# Side-chain swaps in an antibody Fv directed at a DUF1858 domain-containing protein

Target, a DUF1858 domain-containing protein from Eubacteriales: MDLQNNEITIGALISNGAAKALLKKEFPEVANPLMLQMAKKMTLASVLNLARDRYPQEKIQRVLLELQAL

Starting Fv: VH: QVQLVQSGAEVKKPGASVKVSCKAFGYTFTYHDIHWVRQAPGQGLEWVGWIIPKSGNTRYAQKFQGRVTMTRDTSISTAYMELSRLRSDDTAVYYCARGLSFLFILLDSWGQGTMVTVSS VL: DIQMTQSPSSVSASVGDRVTIACQASQYIDDDLNWYQQRPGKAPQLLIYAASSLYSGVPSRFSGSGSGTDFTLTINSLQPEDFATYYCQQGDGMTATFGGGTKLEIK

The two are predicted to dock like this:
């Protein structure tokens, strides 16, 4: 799917069922309904900036490639 | 049931250090950040910083930079805050609190507080 | 750093009254604003998150509103247990800032 140079909102991203399932699989600790509701207006770029110090760069890059291939 | 249980009250002299513990129950300790918030007698809440239990990474409020150290032991689900070079205006109740997510600072469960008294 | 200004610093009210507490951010924070209640001698408890969402178990007499820089907490039909200090808190993913608090006293 088109990530709009990471400017896609999380709300728009998770409206794709395959993307939502991938994110719940890869990041279960932040994929609860409350967190997803609060995050809907955030851009992917903003989330990636916060995630950079919390996850291996390889995991983040792999997940981005998988999202783009949807 | 989420619960945070803190160590007991401390009385210290100026120039000393104090280390407060916060043991977590009822959730996966590495899934949520631990924040420290203090409150001087009769005063408001003051955020001190956070620690990511999974990585050990920390962020401190600028006021405390260089004097505070936050650590954790994931094997016993316990977070620690150490404050050094204590002054009388460090007298406060120190709370630990659980951050619900790293995306937002939302403190949904609080410890009972630890009174730290700094007096000459 | 974002500054959070609460007003009033204290308010006296009676059981059954409606009370409104204001919180102002020094810059735009969208709806990243939480409210906490602290009863005397107790730890704070989360009341409101994301400016207007009630946390689980919080009575419906509490409500929050606002976005951007100006926020309010409203308590309808005060109860004896509502006499406490109330704090707003801003927290992006990096740092947090509390307001100075509003003490609600019985009169």
């Amino acid at each position: 799917m088109d990530l709009q140079n990471n400017e896609i909102t999380i709300g728009a991203l998770i409206s794709n069922g395959a993307a939502k399932a991938l994110l719940k699989k890869e990041f279960p600790e932040v994929a609860n309904p409350l967190m997803l509701q609060m995050a809907k207006k955030m851009t992917l770029a903003s989330v990636l900036n916060l995630a950079r110090d919390r996850y291996p760069q390889e995991k983040i890059q792999r997940v981005l490639l998988e999202l783009q291939a949807l | 049931q989420v619960q945070l249980v803190q160590s007991g009250a401390e009385v210290k002299k100026p120039g000393a250090s104090v280390k407060v513990s916060c043991k977590a129950f009822g959730y996966t300790f590495t899934y949520h950040d631990i924040h420290w918030v203090r409150q001087a007698p009769g005063q408001g809440l003051e955020w001190v910083g956070w620690i990511i239990p999974k990585s050990g990474n920390t962020r401190y409020a600028q006021k405390f930079q260089g004097r505070v150290t936050m650590t954790r032991d994931t094997s016993i689900s316990t977070a620690y805050m150490e404050l050094s070079r204590l002054r009388s205006d460090d007298t406060a109740v120190y709370y630990c609190a659980r951050g619900l997510s790293f995306l937002f600072i939302l403190l949904d469960s609080w410890g009972q507080g630890t009174m730290v008294t700094v007096s000459s | 750093d974002i500054q959070m200004t609460q007003s009033p610093s204290s308010v006296s009210a009676s059981v059954g009254d409606r009370v409104t507490i204001a919180c102002q951010a020094s810059q735009y924070i969208d709806d990243d604003l939480n409210w906490y209640q602290q009863r005397p001698g107790k730890a704070p408890q989360l009341l409101i998150y994301a400016a207007s969402s009630l946390y689980s178990g919080v009575p419906s007499r509490f409500s929050g509103s606002g976005s951007g820089t100006d926020f309010t907490l409203t308590i309808n039909s005060l109860q004896p247990e509502d006499f406490a200090t109330y704090y707003c808190q801003q927290g992006d993913g990096m740092t947090a800032t509390f307001g100075g608090g509003t003490k609600l006293e019985i009169k």

All structures and binding outcomes were computed, not measured. Binder residues carry the prefix H: (heavy) or L: (light), target residues carry none, and numbering is sequential along each chain.

The site combined a hydrophobic, largely helical surface with more polar loops. CDR-H3 covered L34, M35, M38, A39, M42 and V47, and set H:F102 among V30, L50, A51, R54 and Y55. At the loops, H:D33 formed a salt bridge with R54, and H:N57 hydrogen-bonded to the D53 backbone. Each variant was built on and compared with the best design so far, termed the template.

## CDR-H3 and the surrounding loops

Variant 1 combined D to A at position H:33, the partner of R54, with F to Y at position H:104, which lay against M38, A39 and M42. It was predicted to bind more weakly than the template and could not be placed reliably. A lost charge pair or a hydroxyl in nonpolar surroundings may have been responsible.

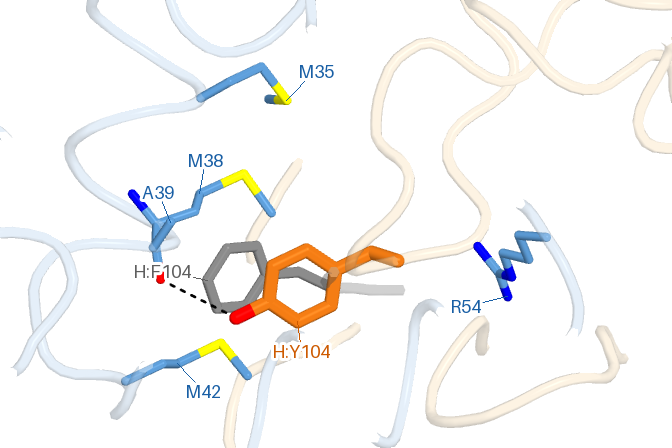
F to Y at position H:104 (old side chain gray, new orange), with target M35, M38, A39, M42 and R54 in blue. Throughout, dashed lines are the polar contacts of just the one model drawn; the discussion ignores those that don't recur across predictions.

Variant 2 changed the same phenylalanine alone, F to W at position H:104. Following this swap, the complex showed impaired predicted binding. No dependable structure emerged, but the larger indole plausibly fitted the methionine patch poorly.

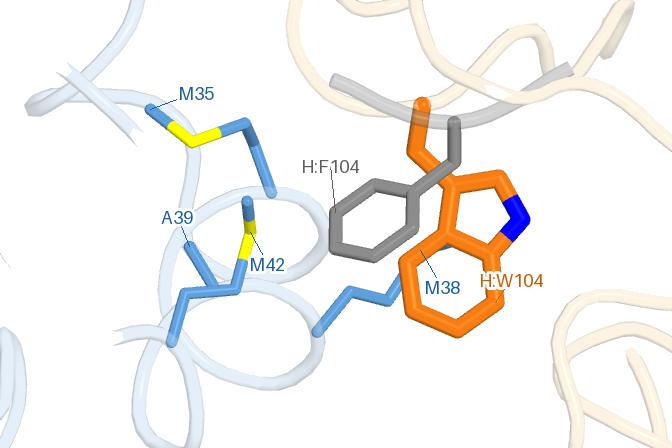
F to W at position H:104, with M35, M38, A39 and M42.

Variant 3 paired D to Y at position L:30 with G to L at position L:93, where the old residues grazed K41 and L50, respectively. With these swaps, the modelled complex seemed more loosely bound. Its geometry was too uncertain to show why, and the starting Fv remained the template.

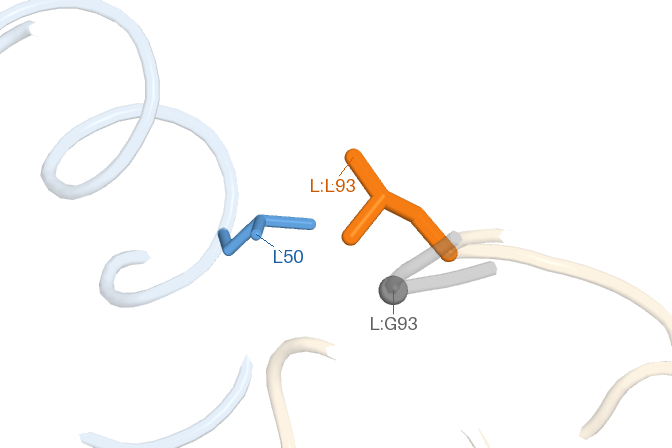
G to L at position L:93, with L50.

Variant 4 carried K to R at position H:54, where lysine had no consistent target contact. It was predicted to bind more tightly and became the template. The arginine lay along target D53, R54, Y55 and P56, its flat guanidinium probably offering this loop a broader packing surface. H:Y31 also gained Y55, and H:I52 and H:S55 gained D53, while H:F104 lost M42.

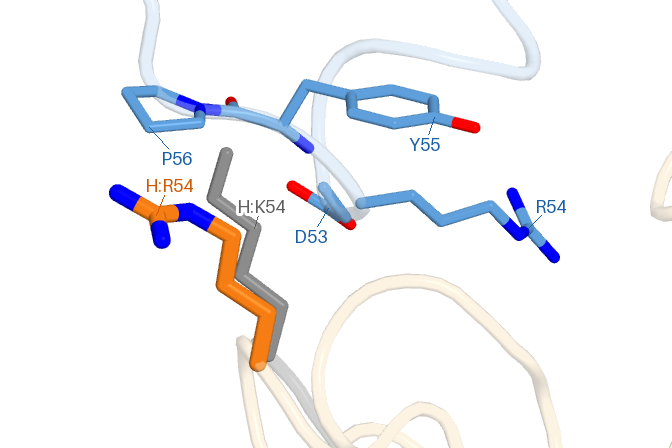
K to R at position H:54, with the old binder superposed on the new pose beside target D53, R54, Y55 and P56.

Variant 5 combined T to L at position H:30, which skimmed R54, with G to P at position H:99, which had no stable contact. Following these swaps, predicted binding improved greatly, and both were kept. Neither new residue engaged the target steadily, although H:F104 gained M35. Proline may have stiffened CDR-H3 in a favorable shape, but the two effects were not separated.

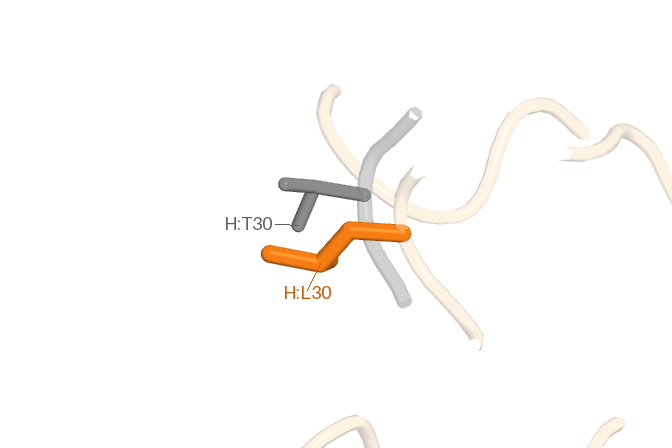
T to L at position H:30, with no target residue near enough to be drawn.

## The rim of the interface

Variant 6 joined Y to S at position L:49, a framework site resting on L34 and M38, with D to K at position L:92, which lacked a regular partner. With both swaps, the modelled complex seemed more tightly bound, and it became the template. Serine only brushed L34 and M38, L:K92 stayed unengaged, and L:A50 now met M38. Removing the ring may have let the light chain settle against the helix, though the charge reversal could also have contributed.

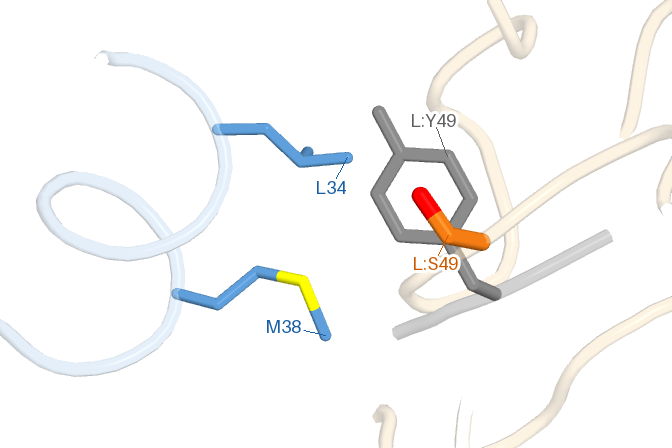
Y to S at position L:49, with L34 and M38.

Variant 7 introduced S to K at position H:101, where serine touched V30 and M35. Relative to the template, predicted binding was far weaker. Lysine reached E29 and M35 without forming a salt bridge, while H:Y31 lost E29 and H:L103 lost V30. The long side chain apparently disturbed its neighbors' packing.

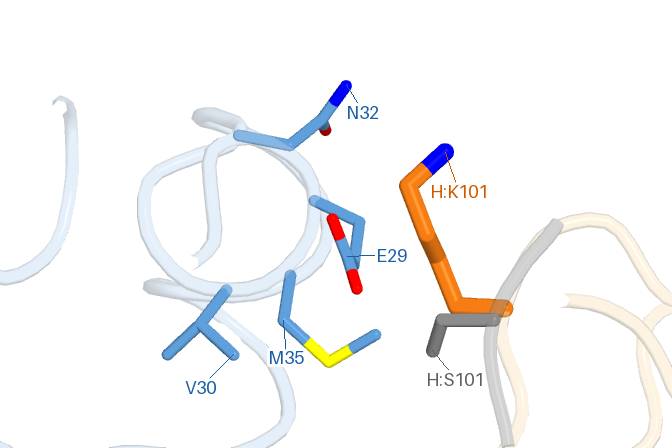
S to K at position H:101, with E29, V30, N32 and M35.

Variant 8 made the swap S to D at position L:49, at the fringe of L34 and M38. Following it, the complex showed impaired computed binding. Aspartate leaned on L34, where a carboxylate probably paid a penalty for shedding water.

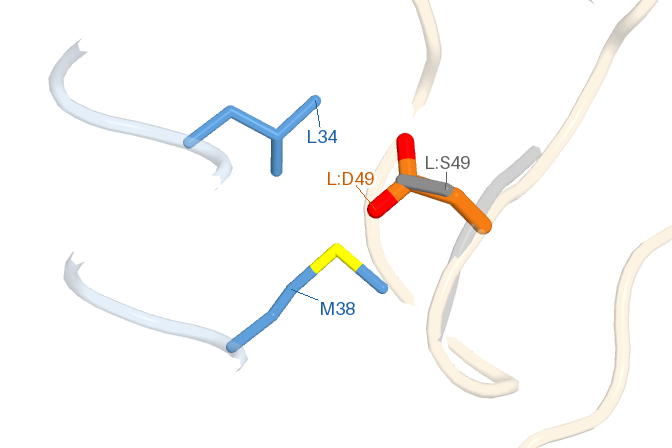
S to D at position L:49, with L34 and M38.

Variant 9 combined L to E at position H:30, marginally in contact with R54, and S to R at position H:55, which sat against D53. With this pair, the modelled complex seemed more loosely bound. H:E30 stayed peripheral and H:R55 formed a salt bridge with D53, but H:Y31 lost E29 and H:S101 traded V30 for E29. These shifts, or the loss of leucine, may have outweighed the new charge pair.

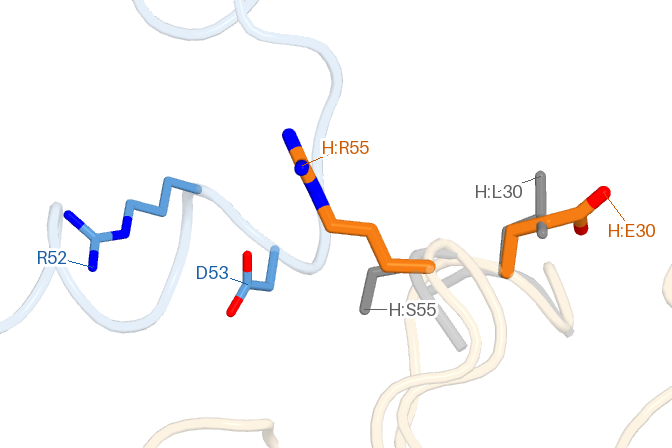
S to R at position H:55 and L to E at position H:30, with target R52 and D53.

## The methionine-rich surface

Variant 10 carried L to M at position H:100, which contacted M35. Variant and template were predicted to bind about equally, so leucine stayed. Methionine touched both L34 and M35, suggesting that either medium-sized hydrophobic residue sufficed.

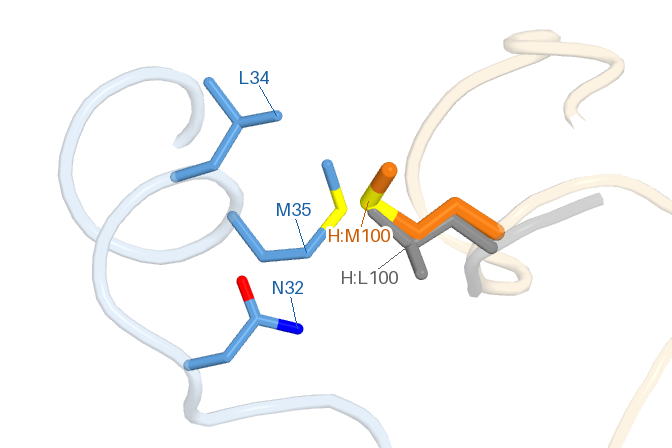
L to M at position H:100, with N32, L34 and M35.

Variant 11 introduced F to M at position H:104, whose ring by then spanned M35, M38, A39 and M42. Following the swap, predicted binding was impaired. Methionine retained only M35 and M38, and H:L106 lost M38. A new salt bridge between L:D30 and K41 apparently could not make up for the ring's coverage.

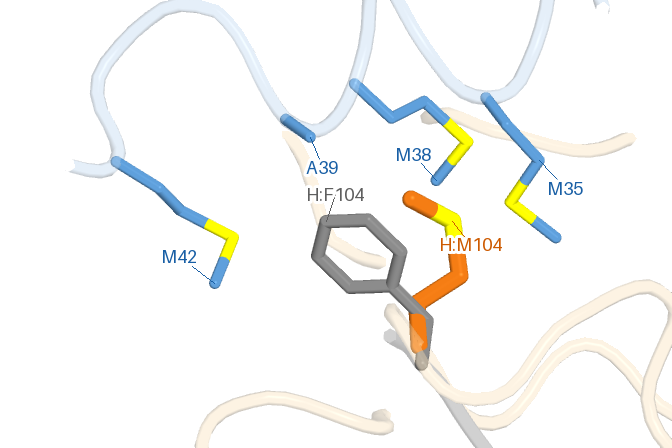
F to M at position H:104, with M35, M38, A39 and M42.

Variant 12 paired L to R at position H:30, at the edge of R54, with F to Y at position H:104 on the methionine patch. With these swaps, the computed complex seemed looser. Arginine found no lasting partner, tyrosine kept only M38, H:L103 lost V30 and H:L106 lost M38. As in variant 1, the hydroxyl was a plausible cause but was not isolated.

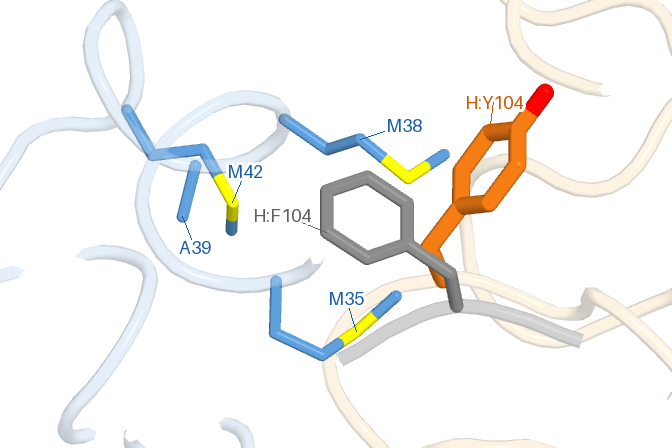
F to Y at position H:104, with M35, M38, A39 and M42.

## The target loops around E29 and R54

Variant 13 combined Y to D at position H:31, which touched E29 and Y55, with R to K at position H:54, which lined target R54, Y55 and P56. It was predicted to bind more weakly than the template. Aspartate made no persistent contact, and H:L103 lost V30. Lysine held only R54, hydrogen-bonding to its backbone. Reduced packing probably cost more than this bond and a salt bridge from L:D30 to K41 returned.

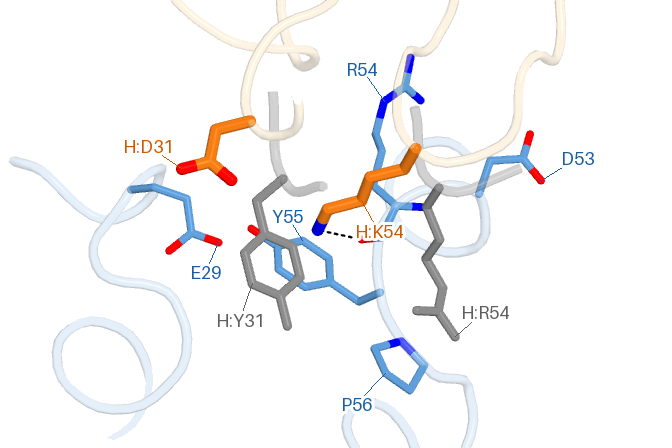
R to K at position H:54 and Y to D at position H:31, with target E29, R54, Y55 and P56.

Variant 14 coupled L to T at position H:30, near R54, with Y to D at position H:31, against E29 and Y55. Following these swaps, the complex showed poorer predicted binding. Threonine still only grazed R54, while aspartate lost Y55 and lay close to E29, suggesting repulsion between like charges.

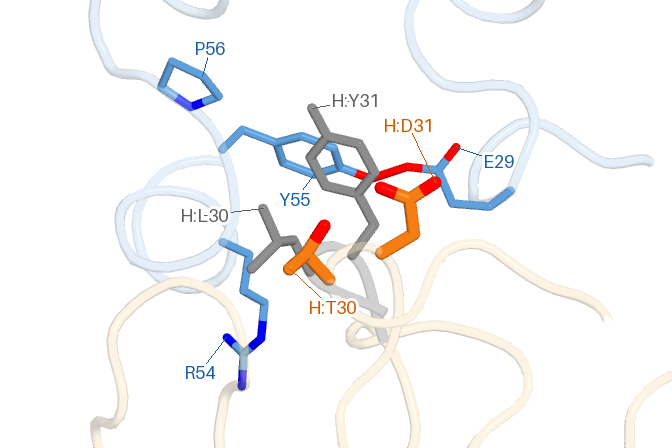
Y to D at position H:31 and L to T at position H:30, with E29, R54, Y55 and P56.

Variant 15 joined I to R at position H:52, which bordered D53 and R54, with R to K at position H:54, alongside target R54, Y55 and P56. With both, the modelled complex seemed far more loosely bound, and its arrangement was uncertain. A positive charge beside target R54 may have compounded the loss of H:R54.

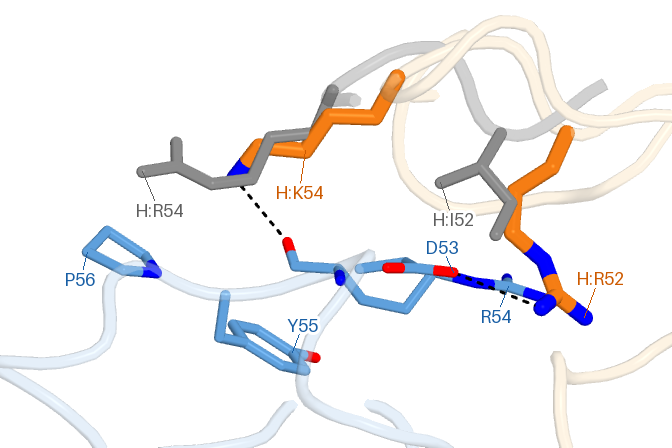
R to K at position H:54 and I to R at position H:52, with target D53, R54, Y55 and P56.

## The stretch from V30 to M38

Variant 16 combined S to R at position L:49 with S to Q at position L:53; both serines lightly touched L34, and the first also M38. Against the template, predicted binding was weaker. Arginine lay across L34 and M38, glutamine made no steady contact, and L:A50 lost M38. Bulk and charge probably suited this nonpolar edge poorly.

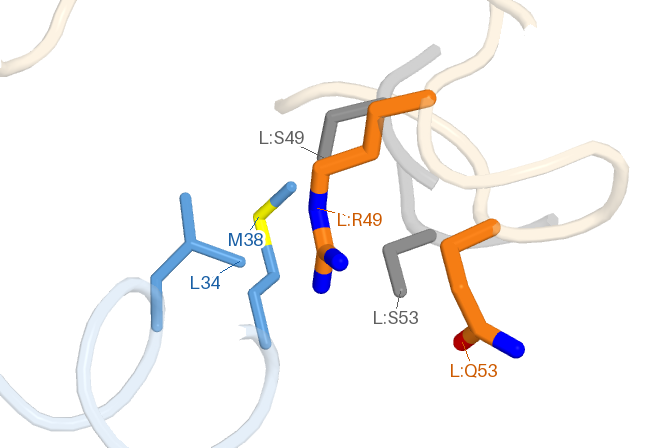
S to R at position L:49 and S to Q at position L:53, with L34 and M38.

Variant 17 carried S to H at position H:101, next to V30 and M35. Following the swap, computed binding was impaired. Histidine kept both contacts and hydrogen-bonded to the V30 backbone, but H:L103 exchanged V30 for L50. As with lysine, a larger residue appeared to displace neighboring contacts.

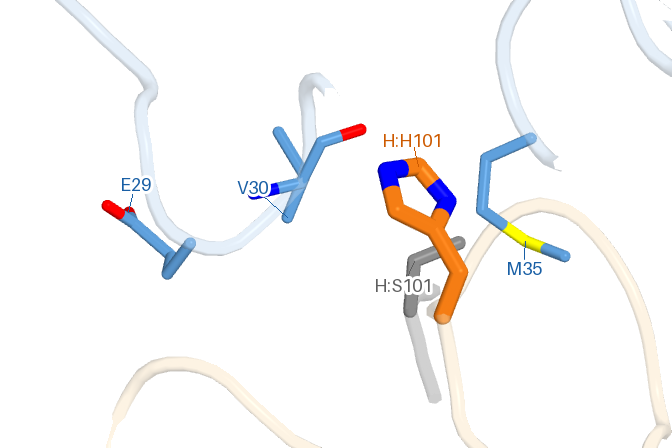
S to H at position H:101, with E29, V30 and M35.

## The whole interface

The best design was variant 6, predicted to bind far more tightly than the start: VH: QVQLVQSGAEVKKPGASVKVSCKAFGYTFLYHDIHWVRQAPGQGLEWVGWIIPRSGNTRYAQKFQGRVTMTRDTSISTAYMELSRLRSDDTAVYYCARPLSFLFILLDSWGQGTMVTVSS VL: DIQMTQSPSSVSASVGDRVTIACQASQYIDDDLNWYQQRPGKAPQLLISAASSLYSGVPSRFSGSGSGTDFTLTINSLQPEDFATYYCQQGKGMTATFGGGTKLEIK

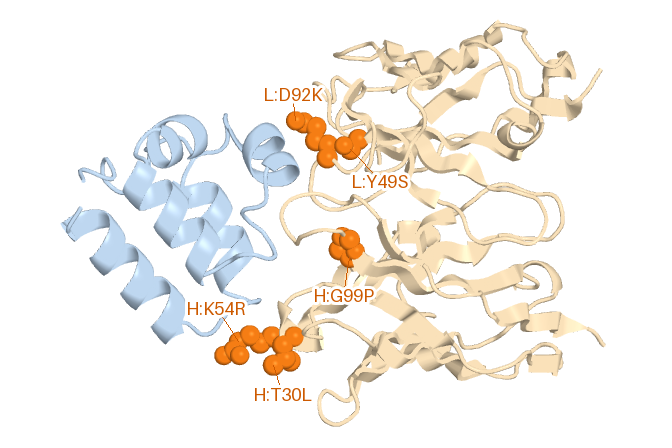
The final complex, target pale blue and binder pale orange, with the changed side chains H:L30, H:R54, H:P99, L:S49 and L:K92 as orange spheres.

The predictions favored a hydrophobic CDR-H3, with H:F102 between V30 and Y55, H:L103 on V30 and V47, H:L106 on M38, and leucine or methionine at H:100. The methionine patch preferred phenylalanine at H:104 to every alternative tried. At the target loops, the favored design offered tyrosine at H:31, aspartate at H:33 to pair with R54, isoleucine at H:52, arginine at H:54, and small polar residues at H:55 and H:57 beside D53. H:L30 with H:P99, and L:S49 with L:K92, were supported only as pairs.

The predictions disfavored larger side chains at H:101, charged ones at L:49 and, in combined swaps, aspartate at H:31 or arginine at H:52. Variants that gained a salt bridge or hydrogen bond while giving up established packing were repeatedly predicted to bind more weakly.